The target was a YlxR domain-containing protein from Pseudomonadota, or possibly one domain of it, with this sequence: MKENNSNRTCLVTGEEKNKEELLRFTLTPDRQVIPDFKKKLPGKGFYITNSRAVLAQAVSKNVFKKFGKNTKVDPNLGETVENILKNRALDAINLAKKAGALITGFEKVRENLQKGRVAFIIEAADAGSDGNAKIRAAAGNTEILTLFEVEELDKALNRTNTVHAAVLKGGMAEMVRSQLRKWQNFNS

The starting design was a minibinder of 65 residues: MTPEEEVQAKLIRAFNRDIRLLARRYREVARRGGGASSADREELILLASQMATYEEMIEVVKKGL

Here is the predicted structure of the unmutated complex.
Amino acid sequence: MKENNSNRTCLVTGEEKNKEELLRFTLTPDRQVIPDFKKKLPGKGFYITNSRAVLAQAVSKNVFKKFGKNTKVDPNLGETVENILKNRALDAINLAKKAGALITGFEKVRENLQKGRVAFIIEAADAGSDGNAKIRAAAGNTEILTLFEVEELDKALNRTNTVHAAVLKGGMAEMVRSQLRKWQNFNS
Amino acid sequence: MTPEEEVQAKLIRAFNRDIRLLARRYREVARRGGGASSADREELILLASQMATYEEMIEVVKKGL
């Protein structure tokens, strides 16, 4: 690449960050501020740190006025962004399962950990301590992401009682991890 | 065609079918004046995001699982 031009400045904090740590916003033709999660929508855009608190400041301090006169910002923009980031993460989980890149079930997850096939584990936030201890022992240094409750994982996977899921090594692991991290970091 | 290539082709077809369904829904909401209400705007943004996720997955599948 000719240059690493992946850095942008957060409109709220003034800090320069990698684009992946930022949320992009742009205007619709009727001048409504909307998020642009693929960073591909045409037109002028501004970046905000991927943080619930910073985005809330953007709304409360009216920083999007920088788009010019008659700029419209929904007061619930933060809730909209939160909902969409969560749904993107859960969609990535669902599609990884459909593609055969995600395994569920305690015994299958443990077996794949022992065989070194697992890129990372997704563990339900409301899981019981005994099952968690056994998976964590088998995982060793394998990353574990605890982001969703059983009910949310069950909906994403169309299953019941999903406590552990293993994302397998391969091309999908980094895509899935990226979406989960975006959701995690927004709420951190 | 290898069994791996057969699985990849099947996934790409299924994902493209899902994209077409999402695109139809997107046009339906947009036709109702989909920028007028906060709920319709959120649905359009969600649908666009879902189609983008499918497109990214198709590209991953094309490169190999």

The site combined helical faces of the target with neighboring strands and loops, and the binder covered it mainly with its second helix. The early part of that helix lay against the target's Gln32, Ile34, Pro35, Asp74, Thr80 and Ile84. Its middle passed Asn87, Arg88 and Lys38, and its far end reached Leu95, Gly171, Met172 and Met175. From the binder's first helix, Leu11 and Phe15 touched the target's Ala99 and Leu95, respectively.

All structures and changes in binding described here came from computation, and none was measured. Each design was made from the best one so far, called the parent sequence, and was compared with it.

The first design carried p.Glu42Leu, and predicted affinity fell. The binder's Glu42, in the second helix, had rested on the target's Thr80 and formed a hydrogen bond with Asn83. Leucine kept the Thr80 contact but had no polar group to offer Asn83. Elsewhere, the binder's Arg41 lost its salt bridge to the target's Asp74, while the binder's Asp18 gained one to Lys98. A bulky, nonpolar side chain may have suited this polar spot poorly, though the lost hydrogen bond could not be singled out as the cause. The parent sequence was kept.

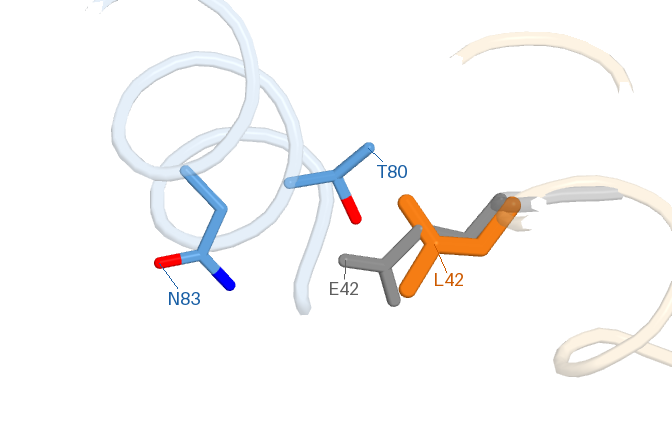
The p.Glu42Leu mutation beside the target's Thr80 and Asn83, with the old side chain in gray, the new one in orange and target residues in blue. These views use one predicted model apiece and draw its polar contacts as dashes; the text follows the consensus of the predictions, so the two can differ.

With p.Leu11Phe, in the first helix, the modelled interface deteriorated sharply. The binder's Leu11 had sat against the target's Ala99, but with phenylalanine there the binder could not be placed reliably on the target. Both side chains are hydrophobic, so the larger size or rigid shape of the ring was the likelier difficulty. The mutation was dropped.

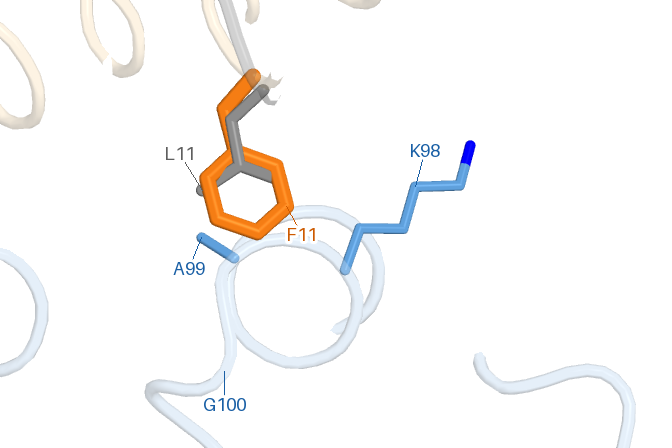
The p.Leu11Phe mutation near the target's Lys98, Ala99 and Gly100.

The next design combined p.Leu46His with p.Leu65Phe, and its predicted affinity was lower. In the second helix, His46 touched the target's Asn87, as leucine had. At the binder's C-terminus, Phe65 stayed against the target's Met172 and reached Ala99, but the backbone hydrogen bond that Leu65 had made with Gly171 disappeared. The binder's Glu42 also switched its hydrogen bond from Asn83 to Thr80. Losing the backbone bond may have loosened the tail, but the effects of the two mutations could not be separated, and neither was retained.

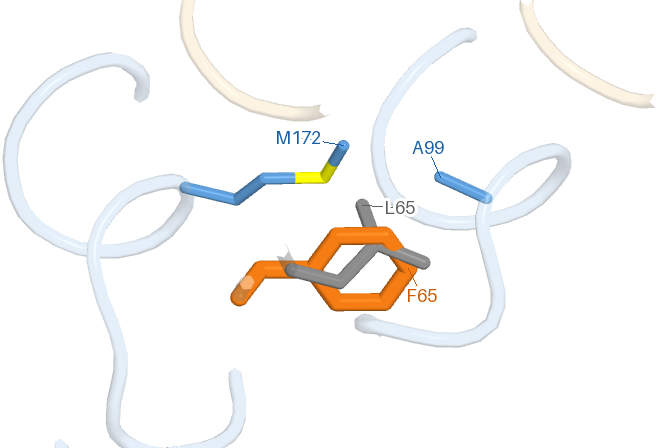
The p.Leu65Phe mutation with the target's Ala99 and Met172.

Introducing p.Phe15Trp into the first helix raised predicted affinity substantially. The binder's Phe15 had leaned on the target's Leu95, and tryptophan held that contact while extending to Met172. The binder's Met57 also came to rest against the target's Ala96. The broader indole ring probably covered more of this hydrophobic patch, linking residues from separate stretches of the target chain. This design became the parent sequence.

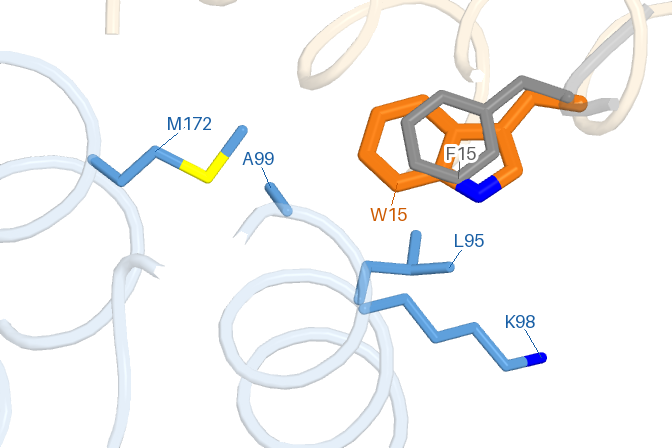
The p.Phe15Trp mutation among the target's Leu95, Lys98, Ala99 and Met172.

After p.Leu11Ile, predicted affinity was essentially unchanged. Isoleucine met the target's Ala99 just as leucine had. The two residues have the same volume and differ in where they branch, so the position appeared to accept an aliphatic side chain of this size in either shape. With nothing gained, the parent sequence kept Leu11.

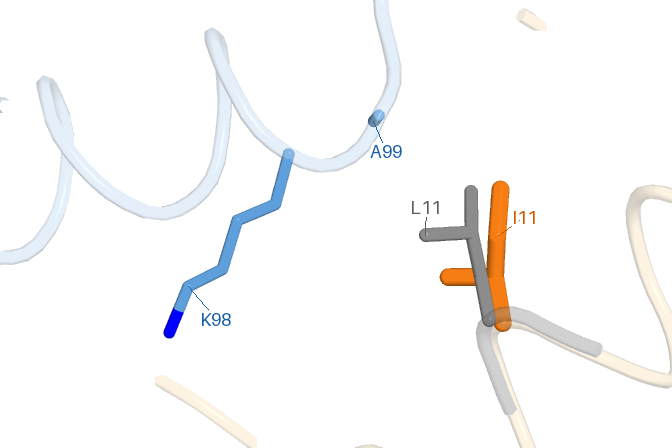
The p.Leu11Ile mutation next to the target's Lys98 and Ala99.

When p.Glu42Asn and p.Met57Gln were made together, the modelled interface deteriorated severely. No dependable arrangement of the complex emerged, so the new contacts were unknown. In the parent sequence, the binder's Glu42 had been hydrogen-bonded to the target's Thr80, and Met57 had nestled among Ala92, Leu95, Ala96, Met172 and Met175. Glutamine is about as long as methionine, but its amide needs hydrogen-bonding partners that such nonpolar side chains cannot supply. That made position 57 a plausible source of the loss, although this design did not isolate it. Both mutations were discarded.

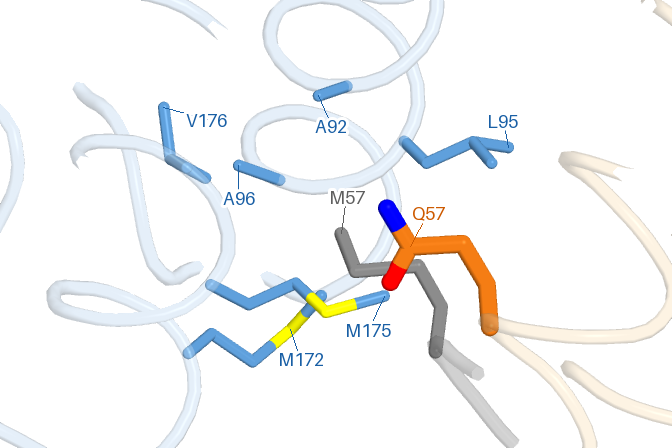
The p.Met57Gln mutation with the target's Ala92, Leu95, Ala96, Met172, Met175 and Val176.

The mutation p.Arg41Leu left predicted affinity about where it had been. The binder's Arg41, early in the second helix, had touched the target's Gln32 and formed a salt bridge with Asp74. Leucine gave up the salt bridge, stayed against Gln32 and picked up Ile34. The new hydrophobic contact may have offset the loss, or the salt bridge may have been worth little, as is common for charge pairs exposed to water. Arg41 remained in the parent sequence.

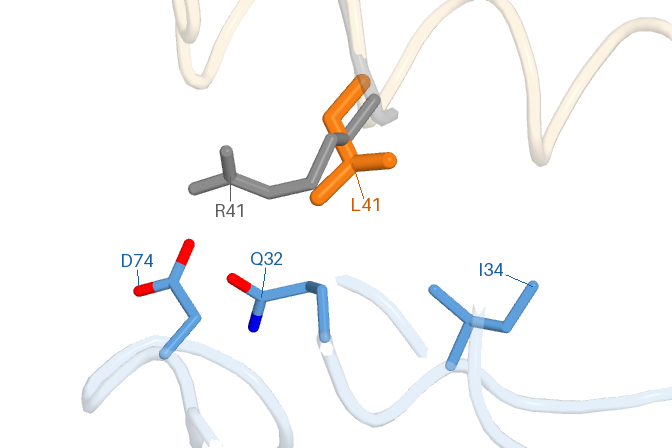
The p.Arg41Leu mutation beside the target's Gln32, Ile34 and Asp74.

Predicted affinity fell steeply with p.Met57Asp. The binder no longer settled into a credible position on the target. Aspartate was too short to fill the space that methionine had occupied between the target's Leu95, Met172 and Met175, and burying its charge would have meant shedding water without gaining a partner. Here the mutation stood alone, which supported the inference that position 57 needed a hydrophobic side chain, in keeping with the earlier glutamine design. Methionine was retained.

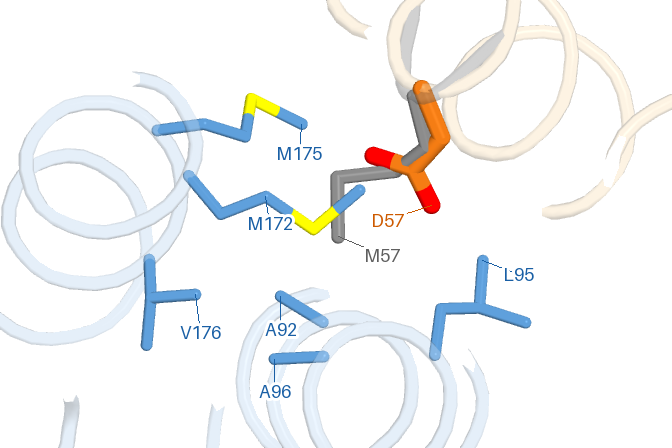
The p.Met57Asp mutation, overlaid on the parent's pose, with the target's Ala92, Leu95, Ala96, Met172, Met175 and Val176.

Another design paired p.Ser49Ala with p.Ala52Leu, and the modelled interface improved. Both positions lay in the middle of the second helix. The binder's Ser49 had made side-chain and backbone hydrogen bonds with the target's Arg88, whereas alanine simply rested against it. At position 52, alanine had touched only the target's Lys38, but leucine also reached Phe37 and Arg88.

Lysine and arginine have long hydrocarbon stems beneath their charged tips, so leucine could plausibly pack against them as well as against the aromatic ring. Alanine also favors a helix more than serine does. Either effect might have outweighed the lost hydrogen bonds, and neither mutation was tested alone. Both entered the parent sequence.

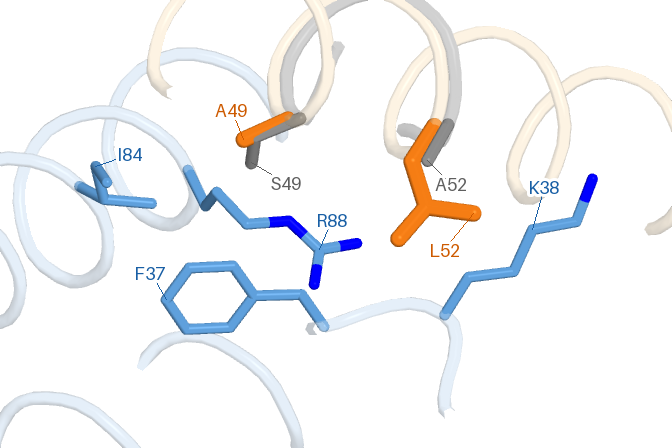
The p.Ser49Ala and p.Ala52Leu mutations with the target's Phe37, Lys38, Ile84 and Arg88.

With p.Glu42Ala, predicted affinity held roughly steady. Alanine still touched the target's Thr80, but the hydrogen bond to Asn83 was gone. Nearby, the binder's Ser38 exchanged a hydrogen bond with the target's Asn76 for a contact with Asp74. The glutamate's hydrogen bond therefore seemed dispensable, and the earlier fall with leucine more likely reflected that residue's bulk or the accompanying shifts, although the parents differed. Glu42 was kept.

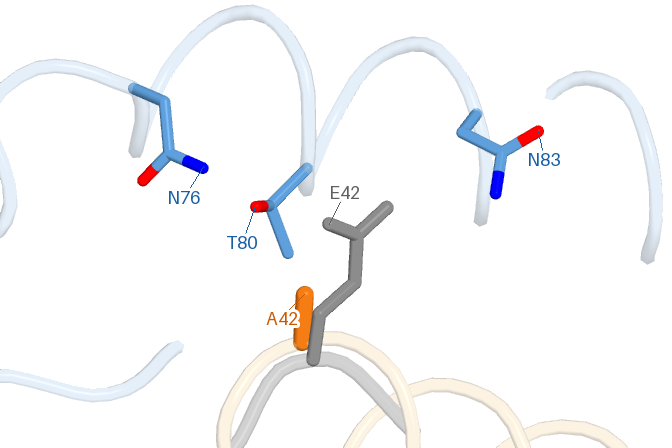
The p.Glu42Ala mutation near the target's Asn76, Thr80 and Asn83.

Combining p.Glu56Lys and p.Val60His, late in the second helix, brought a large fall in predicted affinity. The modelled complex was too uncertain for its contacts to be read. In the parent sequence, the binder's Glu56 had formed a salt bridge with the target's Arg88 and lain against Met175, while Val60 had fitted against Gly171, Met172 and Met175. Lysine would have set a positive charge near the arginine, and histidine would have brought a larger, polar ring to a close nonpolar contact. Either could have been responsible, and neither was carried forward.

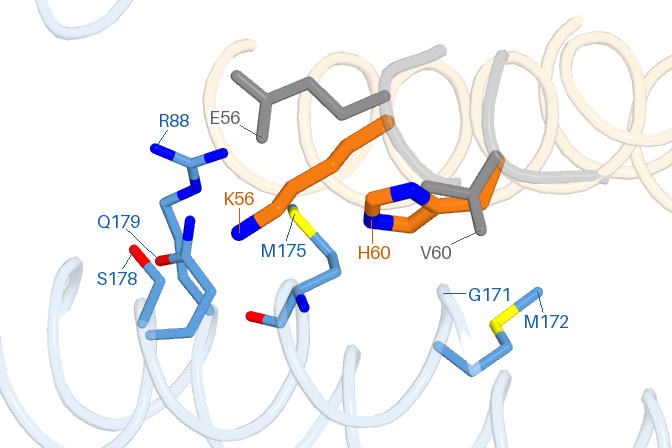
The p.Val60His and p.Glu56Lys mutations, overlaid on the parent's pose, with the target's Arg88, Gly171, Met172, Met175, Ser178 and Gln179.

The modelled interface deteriorated with p.Thr53Val. The binder's Thr53, midway along the second helix, had formed a hydrogen bond with the target's Arg88 and touched Asp91. Valine, nearly the same shape but with a methyl in place of the hydroxyl, lay against Arg88, Asp91 and Ala92 without that bond. The backbone of the binder's Ala49 gained a hydrogen bond to Arg88, but Leu52 lost touch with that arginine and Ser38 lost its bond to the target's Asn76. The hydroxyl probably suited these charged neighbors better and may have helped position Arg88. Threonine stayed.

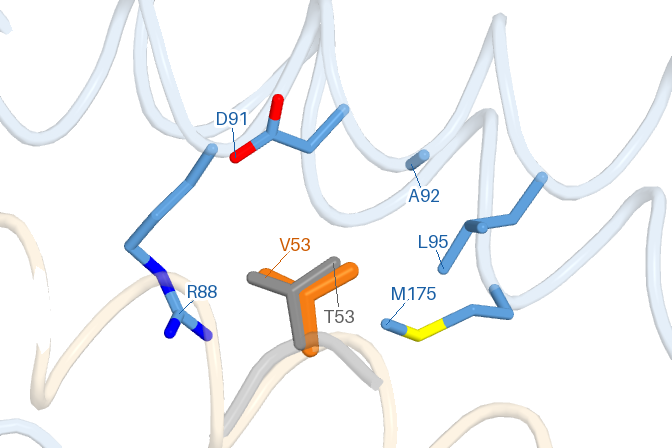
The p.Thr53Val mutation among the target's Arg88, Asp91, Ala92, Leu95 and Met175.

The mutation p.Leu11Phe was then made in the current parent sequence, and predicted affinity fell a long way. This time the binder could be placed, with Phe11 against the target's Ala99, as leucine had been. The binder's Glu56 gained a hydrogen bond to the target's Gln179, and Ser38 lost its bond to Asn76. These modest changes did not explain so large a fall. Still, phenylalanine had now fared poorly in two backgrounds while isoleucine had been tolerated, suggesting a limit on size or shape. Leu11 was retained.

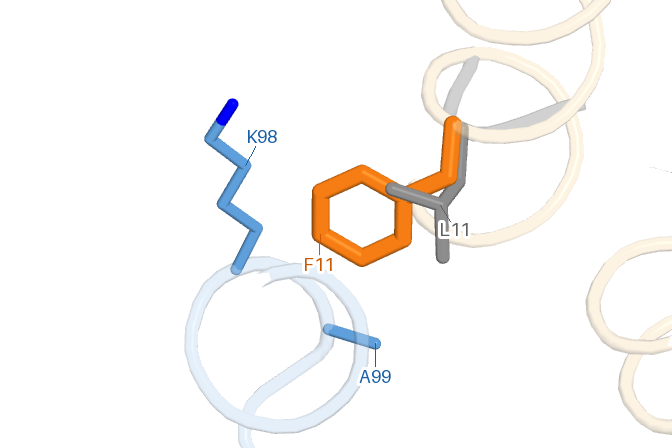
The p.Leu11Phe mutation beside the target's Lys98 and Ala99.

For p.Val60Trp, the result was a marked deterioration of the modelled interface. The binder's Val60 had sat against the target's Gly171, Met172 and Met175, and the tryptophan design yielded no trustworthy docking. Glycine has no side chain and lets a partner approach the backbone closely, which probably left little room for an indole. Crowding would also have fitted the earlier design containing His60. The parent sequence did not change.

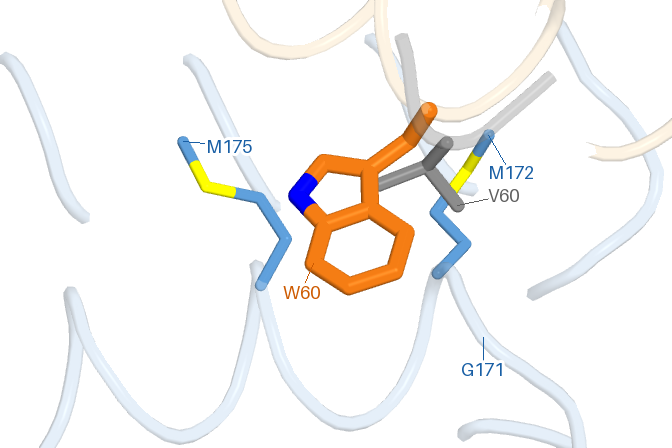
The p.Val60Trp mutation with the target's Gly171, Met172 and Met175.

With p.Ile45Leu, predicted affinity rose. The binder's Ile45, in the second helix, had packed against the target's Ile34, Pro35 and Ile84. Leucine kept Ile34 and Pro35, while the binder's Ala49 took over the contact with Ile84. The binder's Leu46 also met the target's Asn83, and Glu42 gained a hydrogen bond to Thr80, although Ser38 lost its bond to Asn76. Leucine branches farther from the backbone and favors helices more than isoleucine does, so it may have let this stretch settle more comfortably. The mutation was kept.

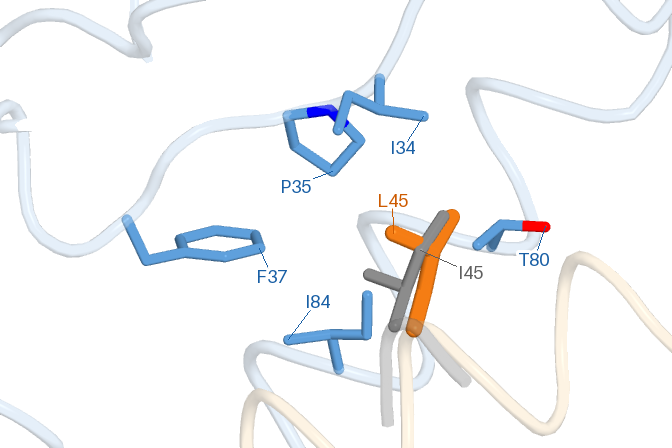
The p.Ile45Leu mutation with the target's Ile34, Pro35, Phe37, Thr80 and Ile84.

That design was the best overall, carrying p.Phe15Trp, p.Ile45Leu, p.Ser49Ala and p.Ala52Leu. Its interface was modelled with confidence, and its predicted affinity was far above that of the starting design. Its sequence was: MTPEEEVQAKLIRAWNRDIRLLARRYREVARRGGGASSADREELLLLAAQMLTYEEMIEVVKKGL

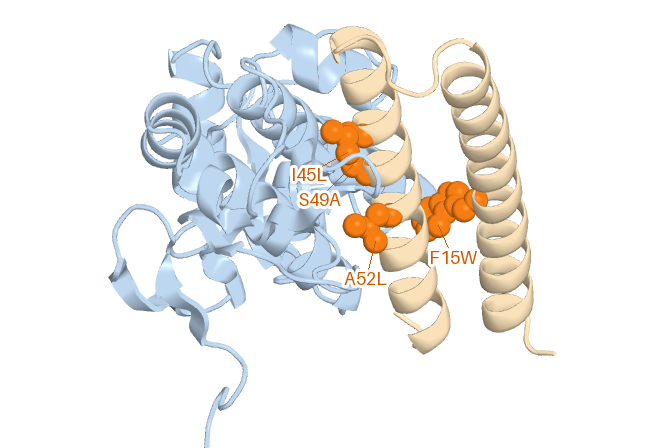
The whole final complex, with the target in pale blue, the binder in pale orange and the side chains that differ from the start as orange spheres.

Against this target, the predictions favored hydrophobic side chains sized to their positions. The patch around the target's Leu95, Ala99, Met172 and Met175 was best served by a broad aromatic tryptophan at binder position 15, methionine at 57, a compact valine at 60, and leucine or isoleucine at 11. Further along the site, leucine at 45 suited the target's Ile34 and Pro35, and alanine at 49 with leucine at 52 was favored as a pair against Ile84, Arg88, Phe37 and Lys38.

Among polar contacts, the predictions favored a hydroxyl at binder position 53 for the target's Arg88. Glu56 also paired with that arginine, though its contribution was never isolated. The binder's Arg41 and Glu42 appeared less important, since leucine and alanine, respectively, replaced them with little effect. The changes to avoid were a charge, and probably any polar group, at 57, bulky rings at 11 or 60, leucine at 42, valine at 53 and, less certainly, a positive charge at 56.